An arginine stands out on one helix of this target, a HIT family hydrolase (diadenosine tetraphosphate hydrolase) from Chromatiaceae. It sits between a phenylalanine-rich hydrophobic patch and a pair of glutamates.

The target sequence is: MTGFELHPRLAADTHRLAESPDSLLLLMNNALLPWFILVPKTRELELHRLESGMRQRVRDAMDAVAGFLEAEFRPDKLNIATIGNLVPQLHIHMIGRFRHDFCWPNPAWGRPERQVYEAREVARIRAGVRVLPGYAVAI

The starting 64-residue minibinder is: VSDESPAADQARRRELAARIEARLDEAEAQSGSSPFRIVWLEVLLRRLRNGDADAIESAERQLR

Predicted starting complex, target first:
Amino acid sequence: MTGFELHPRLAADTHRLAESPDSLLLLMNNALLPWFILVPKTRELELHRLESGMRQRVRDAMDAVAGFLEAEFRPDKLNIATIGNLVPQLHIHMIGRFRHDFCWPNPAWGRPERQVYEAREVARIRAGVRVLPGYAVAI
Amino acid sequence: VSDESPAADQARRRELAARIEARLDEAEAQSGSSPFRIVWLEVLLRRLRNGDADAIESAERQLR
């Protein structure tokens, strides 16, 4: 997509895992939770404003990532949200949650607890997302 | 206030770390193991060895 740039704060806080014609898939750099971010390649700031074909393809990507999270981590819940108060670029958090995770039952957003990934761990996760339809492993 | 000694906590962490390491070895040896399972076991092992809060409970749940 010509003209699409990932917001610098998103880029700094994440690892790029994969890319499709319509979206980027990022990994939040906090290993305490399986925390993925789907970034539609758009200048629109809200999901409902996406062109209808793209909105459907983004919905399909969300379903695929959600199914992937369930299959790979067997979380007690998924937390899925768009927030955007600091980074207005449209991005969709998709987090696997566990009753024993560090902040259950509270949302993970805004928490100070961190465990960064090591490079080899990111590489394993990047290789593992190859199962997602329509994505190429990130460049 | 907990009466558990630091030595008891360290012993429990070593026991859990050994069990998590065994699961990691099995997963790495098994063809087709999910790379996500490998990463989460590696992260949990690091957290146990570093003394992170909640790592004991996380490991106990992982091992059930």
């Amino acid at each position: 997509m010509t003209g699409f740039e990932l917001h610098p704060r998103l880029a700094a806080d994440t690892h790029r895992l994969a890319e499709s014609p319509d979206s980027l898939l990022l990994l939040m750099n906090n290993a305490l939770l399986p925390w993925f971010i789907l970034v539609p390649k758009t200048r629109e700031l809200e999901l409902h404003r996406l062109e209808s074909g793209m909105r459907q393809r983004v919905r399909d990507a969300m379903d695929a990532v959600a199914g992937f999270l369930e299959a790979e981590f067997r979380p007690d819940k998924l937390n899925i949200a768009t927030i955007g108060n600091l980074v207005p670029q449209l991005h969709i958090h998709m987090i696997g949650r566990f009753r024993h995770d560090f902040c259950w039952p509270n949302p993970a957003w805004g928490r100070p607890e961190r465990q960064v990934y090591e490079a080899r761990e990111v590489a394993r996760i990047r290789a593992g997302v190859r199962v997602l339809p329509g994505y190429a492993v990130a460049i | 206030v907990s009466d558990e000694s630091p030595a008891a906590d360290q012993a429990r962490r070593r026991e859990l770390a050994a069990r998590i390491e065994a699961r990691l070895d099995e997963a790495e040896a098994q063809s087709g193991s999910s790379p996500f399972r490998i990463v989460w076991l590696e992260v949990l092992l690091r957290r146990l060895r570093n003394g992170d809060a909640d790592a004991i409970e996380s490991a106990e749940r992982q091992l059930r």

All structures and outcomes here are computed, not measured, and real binding may differ. The binder's second helix lies against that arginine, target R124, while its third helix meets the target loop bearing H100 and F102. Each step makes one or more swaps in the running best, initially the starting design.

## Step 1: Positions 34, 58 and 61

Problem: How does a binder with S34K, S58Y and R61N compare with the running best?

Solution: It probably underperforms by a wide margin and is dropped. Binder S34, in a loop, hydrogen-bonds to target E72. On helix 3, S58 grazes target H100, and R61 rests against H100 while forming a salt bridge with target D76. The variant cannot be placed reliably. Lost polar pairings or tyrosine's bulk could be responsible.

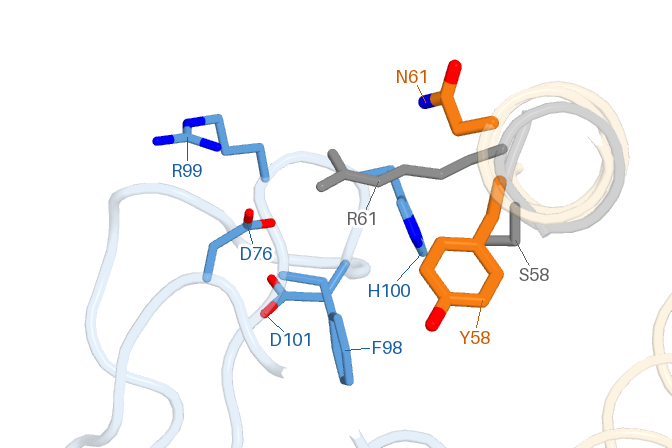
R61N and S58Y are overlaid on the earlier pose near target D76 and H100, with old side chains gray, new ones orange and target residues blue. Throughout, dashed lines are the polar contacts of just the one model drawn; the text follows the consensus of the predictions, so the two can differ.

## Step 2: Position 18

Problem: How does A18P change binding to the target?

Solution: It boosts predicted binding and is kept. Neither alanine nor proline at this helix 1 position makes lasting contact with the target, but binder S58 gains a hydrogen bond to target H100. Proline tends to bend or break helices, so it may act indirectly through the binder's shape.

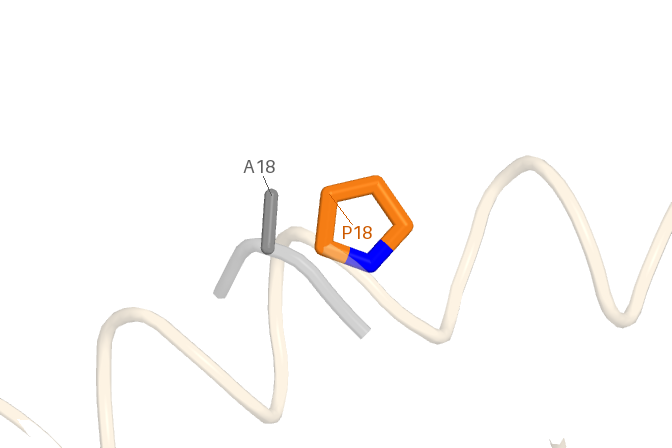
A18P is shown, with no target residue close enough to draw.

## Step 3: Position 47

Problem: Does R47E reduce binding to the target?

Solution: Yes, predicted binding falls sharply, and R47 stays. This helix 2 arginine lies against target L32, whereas the glutamate variant has no dependable bound arrangement. Glutamate is shorter and oppositely charged, so it may cover the leucine poorly and suit this rather acidic site less well.

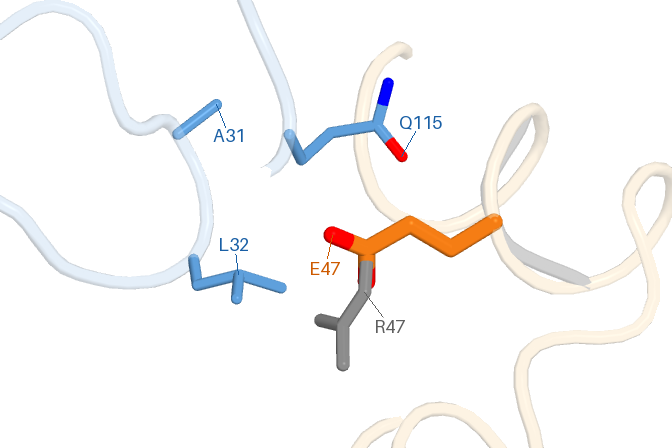
R47E is overlaid on the earlier pose beside target A31, L32 and Q115.

## Step 4: Position 46

Problem: How does R46L fare against the running best?

Solution: It probably falls far short and is discarded. From helix 2, R46 leans on target E118 and forms salt bridges with target E118 and E121. Leucine cannot balance those negative charges, which may explain why no convincing complex emerges.

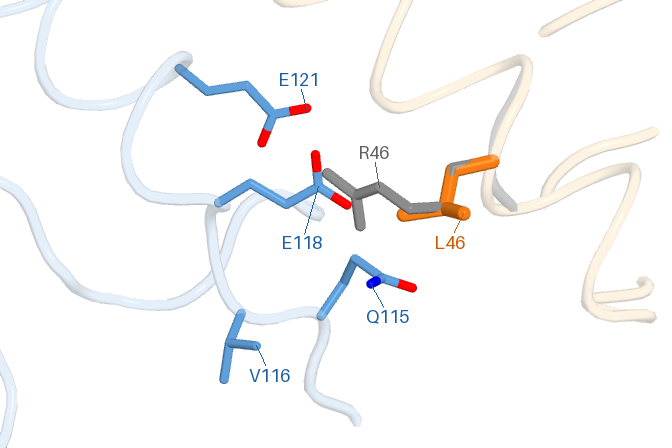
R46L is overlaid on the earlier pose near target V116, E118 and E121.

## Step 5: Positions 42 and 43

Problem: What do E42I and V43N together do to binding?

Solution: They severely erode predicted binding, and neither is kept. On helix 2, E42 pairs with target R120 and R124, though it also sits near the like-charged target E121. Binder V43 touches target A31. The variant's placement is uncertain. It plausibly suffers from a greasy side chain among charges and a polar one at a nonpolar contact, but the effects cannot be separated.

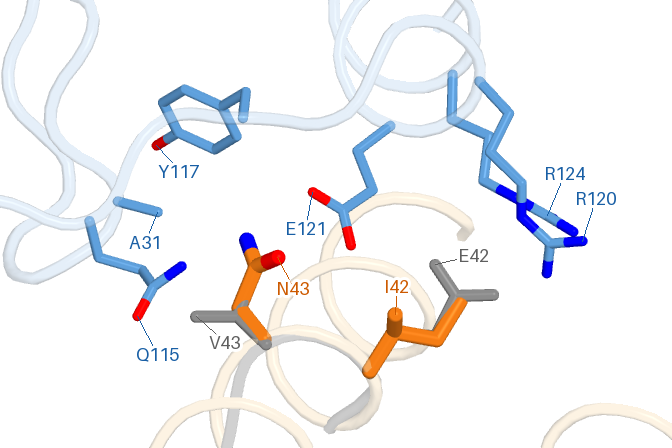
E42I and V43N are overlaid on the earlier pose near target A31, R120, E121 and R124.

## Step 6: Positions 46 and 47

Problem: Do R46I and R47H reduce binding?

Solution: Yes, a large drop is expected, so both arginines remain. Binder R46 pairs with target E118 and E121, and binder R47 covers target L32, while the variant finds no reliable fit. Isoleucine has no charge and histidine usually little, so lost charge and reach are likely causes.

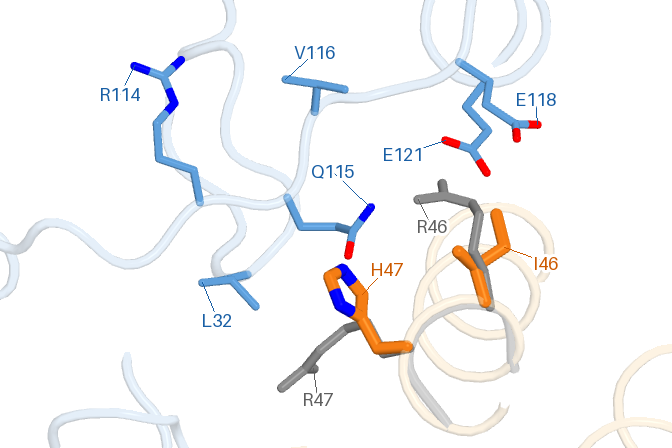
R46I and R47H are overlaid on the earlier pose near target L32, E118 and E121.

## Step 7: Position 39

Problem: How does the V39F binder compare with the running best?

Solution: It probably does much worse, and valine stays. Binder V39, on helix 2, nestles among target Y117, E121, R124 and I125. With phenylalanine there is no trustworthy bound structure, suggesting that the ring is too large for this space.

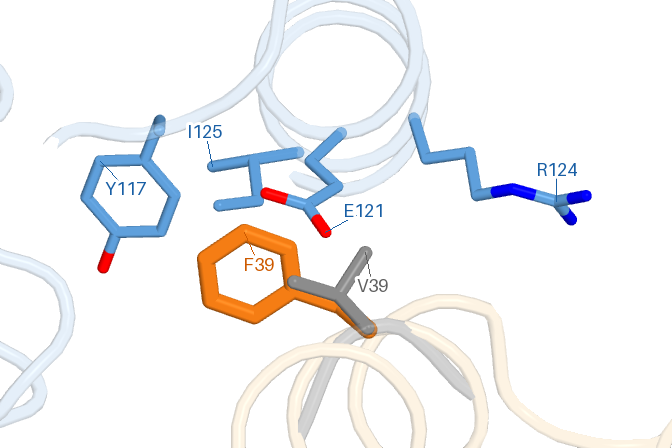
V39F is overlaid on the earlier pose among target Y117, E121, R124 and I125.

## Step 8: Positions 36, 42 and 52

Problem: How do F36L, E42D and D52P change binding?

Solution: They greatly weaken modelled binding and are dropped. Binder F36, on helix 2, fills the patch formed by target F68, E72, F73, I125, G128 and V129. Binder E42 reaches target R120 and R124, and the binder's loop residue D52 brushes target L32. The new contacts are uncertain. Leucine offers less surface, aspartate less reach and proline less flexibility, and any of these could matter.

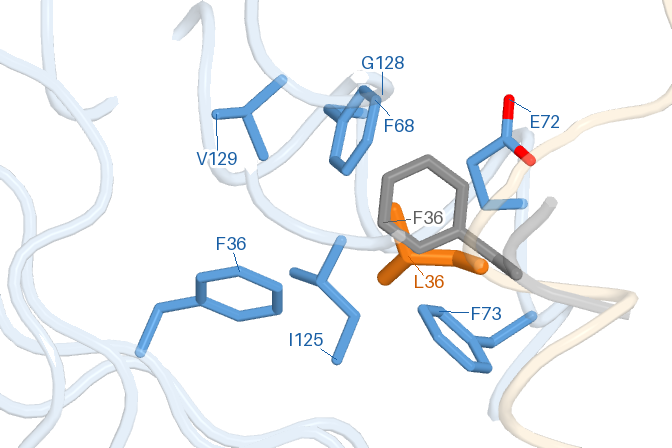
Binder F36L is shown near target F68, F73, I125 and V129.

## Step 9: Position 54

Problem: Does D54G reduce binding?

Solution: Yes, computed binding declines, and the swap is set aside. D54, on helix 3, only grazes target F102. Glycine makes no lasting contact, and binder S58 loses its hydrogen bond to target H100. Glycine's flexibility may loosen this helix.

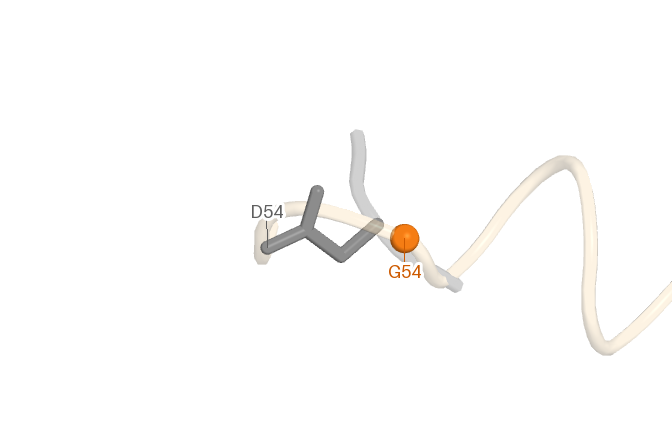
D54G is shown with the old binder overlaid on the new pose and no target residue close enough to draw.

## Step 10: Position 42

Problem: How does E42S measure up to the running best?

Solution: It probably outperforms it and is carried forward. Binder E42's salt bridges with target R120 and R124 give way to a serine hydrogen bond with target E121. Binder R46 also gains a hydrogen bond to the backbone of target V116. Relieving the repulsion from E121 apparently helps outweigh the lost salt bridges.

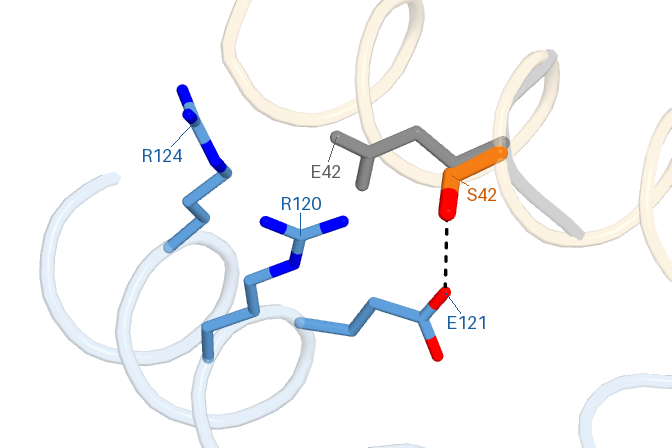
E42S is shown with target R120, E121 and R124.

## Step 11: Position 43

Problem: What does V43I do to binding?

Solution: It erodes predicted binding, so valine remains. Isoleucine keeps the contact with target A31 and adds target Y117. However, binder V39 loses Y117, binder R46 loses its bond to target V116, and binder D54, by now resting against target F102, loses that packing. The extra carbon seems to nudge other residues out of place.

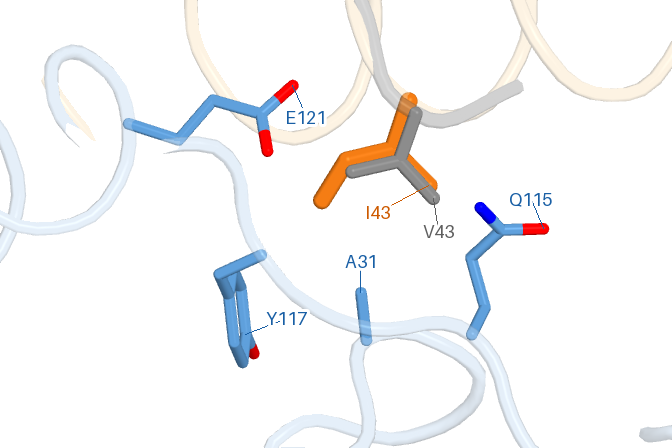
V43I is shown with target A31, Q115, Y117 and E121.

## Step 12: Position 36

Problem: Does F36W reduce binding?

Solution: Yes, it is expected to, and phenylalanine stays. Tryptophan still meets target F68, E72, F73 and I125. It also reaches L17 and the target's own F36, but gives up target G128 and V129. The larger ring may sit less snugly in the patch.

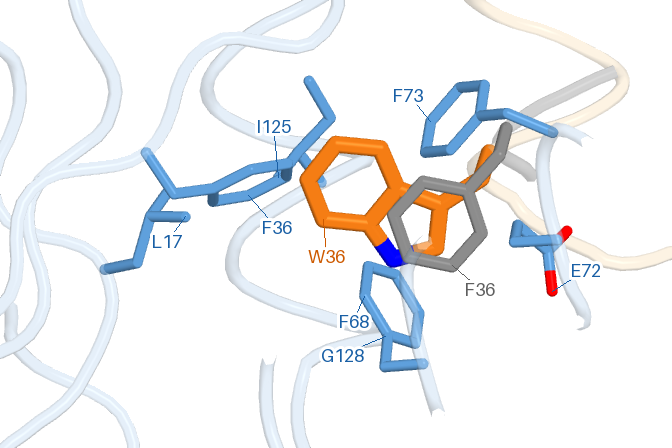
Binder F36W is shown with target L17, F36, F68, F73 and I125.

## Step 13: Positions 28 and 42

Problem: How does a binder with E28L and S42A compare with the running best?

Solution: It probably underperforms and is dropped. E28, on helix 1, forms a salt bridge with target R124, which leucine merely brushes. Alanine lacks the hydroxyl that bonds binder S42 to target E121 and hardly reaches that residue. Either lost polar contact could explain the decline.

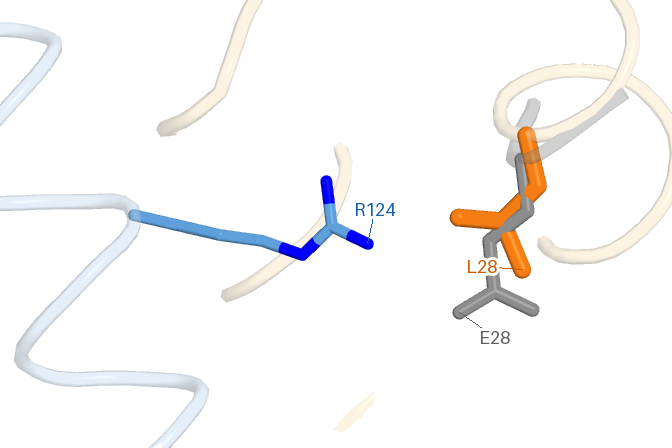
E28L is shown beside target R124.

## Step 14: Positions 19 and 54

Problem: How do R19Q and D54H change binding?

Solution: They boost modelled binding, and both are kept. Position 19, on helix 1, has no lasting target contact before or after. Binder H54 lies against target F102, as the aspartate does. A histidine ring may suit that aromatic neighbour better, but neither swap is tested alone.

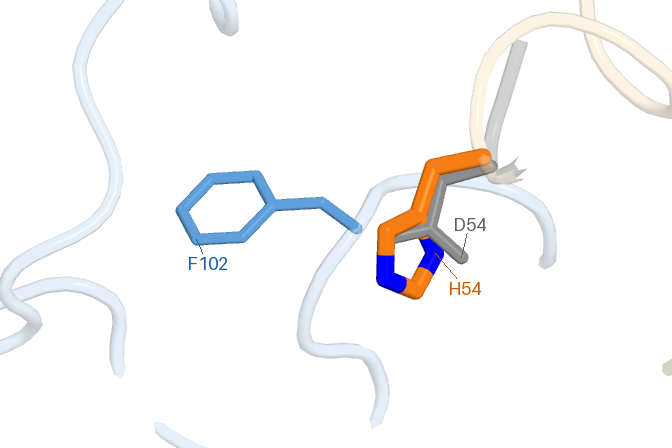
D54H is shown beside target F102.

## Step 15: Position 54

Problem: Does H54L reduce binding?

Solution: Yes, predicted binding drops, and histidine stays. Both side chains rest on target F102, so the contacts do not explain the difference. Greater hydrophobicity alone does not appear to help here.

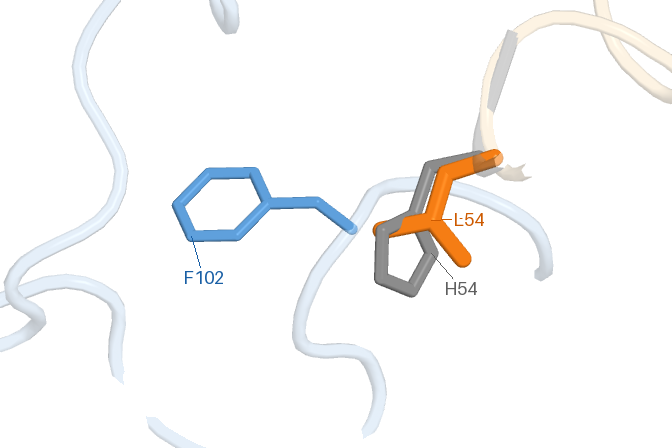
H54L is shown beside target F102.

## Step 16: Positions 35 and 61

Problem: How do P35Y and R61Y fare against the running best?

Solution: They probably do far worse and are discarded. P35, at the start of helix 2, touches target R124, and tyrosine extends that contact to target A127 and G128. Binder position 61 meets target H100 either way. The contacts leave the loss unexplained, although proline may help set the start of the helix.

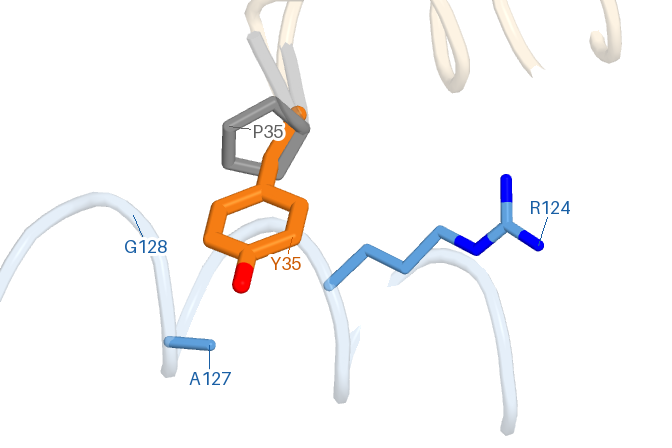
P35Y is shown with target R124, A127 and G128.

## Step 17: Positions 36, 39 and 46

Problem: What do F36L, V39Y and R46L do to binding?

Solution: They deeply erode computed binding, and none is kept. Binder F36 fills the hydrophobic patch, V39 fits beside target Y117 and I125, and R46 holds target V116, E118 and E121. The variant has no credible placement. The result echoes steps 4 and 7, where R46L or a ring at position 39 is costly alone.

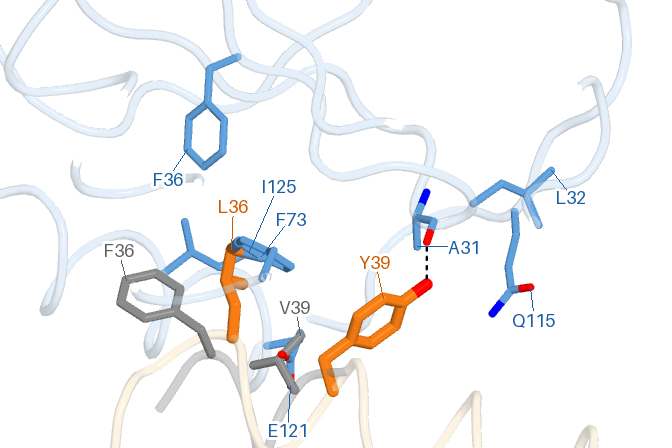
Binder F36L and V39Y are shown near target A31, F73, E121 and I125.

## Step 18: Positions 33, 57 and 62

Problem: Do S33A, E57K and Q62D reduce binding?

Solution: No, they increase predicted binding, and all are kept. Binder positions 33, in a loop, and 62, on helix 3, make no lasting target contact in either form. Also on helix 3, E57 rests against target H100, whereas K57 only grazes it, and binder S58 now settles against that histidine. Helix 3 may sit better, but no single swap can take the credit.

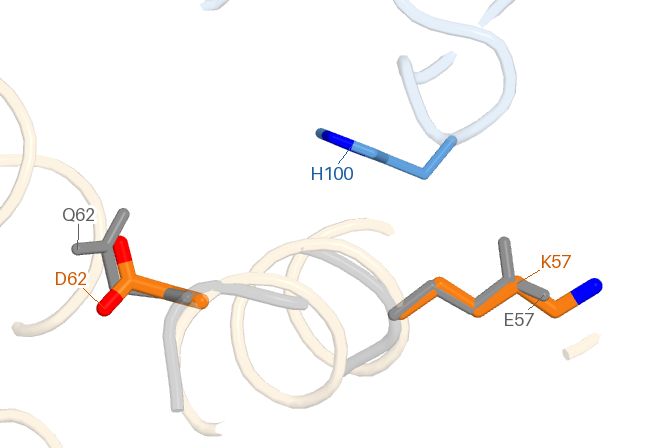
E57K and Q62D are shown with target H100.

## The resulting design

The overall best carries A18P, R19Q, S33A, E42S, D54H, E57K and Q62D. It is predicted to bind far better than the starting design, with a confidently modelled interface.

Its sequence is: VSDESPAADQARRRELAPQIEARLDEAEAQSGASPFRIVWLSVLLRRLRNGDAHAIKSAERDLR

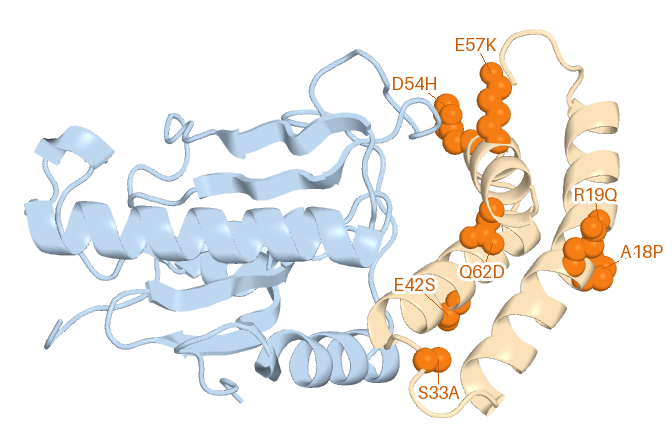
The whole final complex shows the target in pale blue and the binder in pale orange, with side chains that differ from the start as orange spheres.

## What does this target want from a binder?

The predictions favor an interface carried by helix 2, with closely fitted nonpolar side chains: phenylalanine at binder position 36 for the hydrophobic patch, and valines at 39 and 43. Around these, they favor arginine at 46 for target E118 and E121, arginine at 47 against target L32 and Q115, and a small hydrogen-bonding serine at 42 for target E121.

On helix 3, the favored design sets H54 against target F102 and S58 against target H100. It also retains binder E28 and P35 at target R124, S34 at target E72, and R61 at target H100, although these residues and S58 are changed only in combinations.

The predictions argue against larger side chains at binder positions 36, 39 and 43, removing the charge at 46 or reversing it at 47, and glycine or leucine at 54. At this site they favor a close fit and matched charges over simply touching more of the target.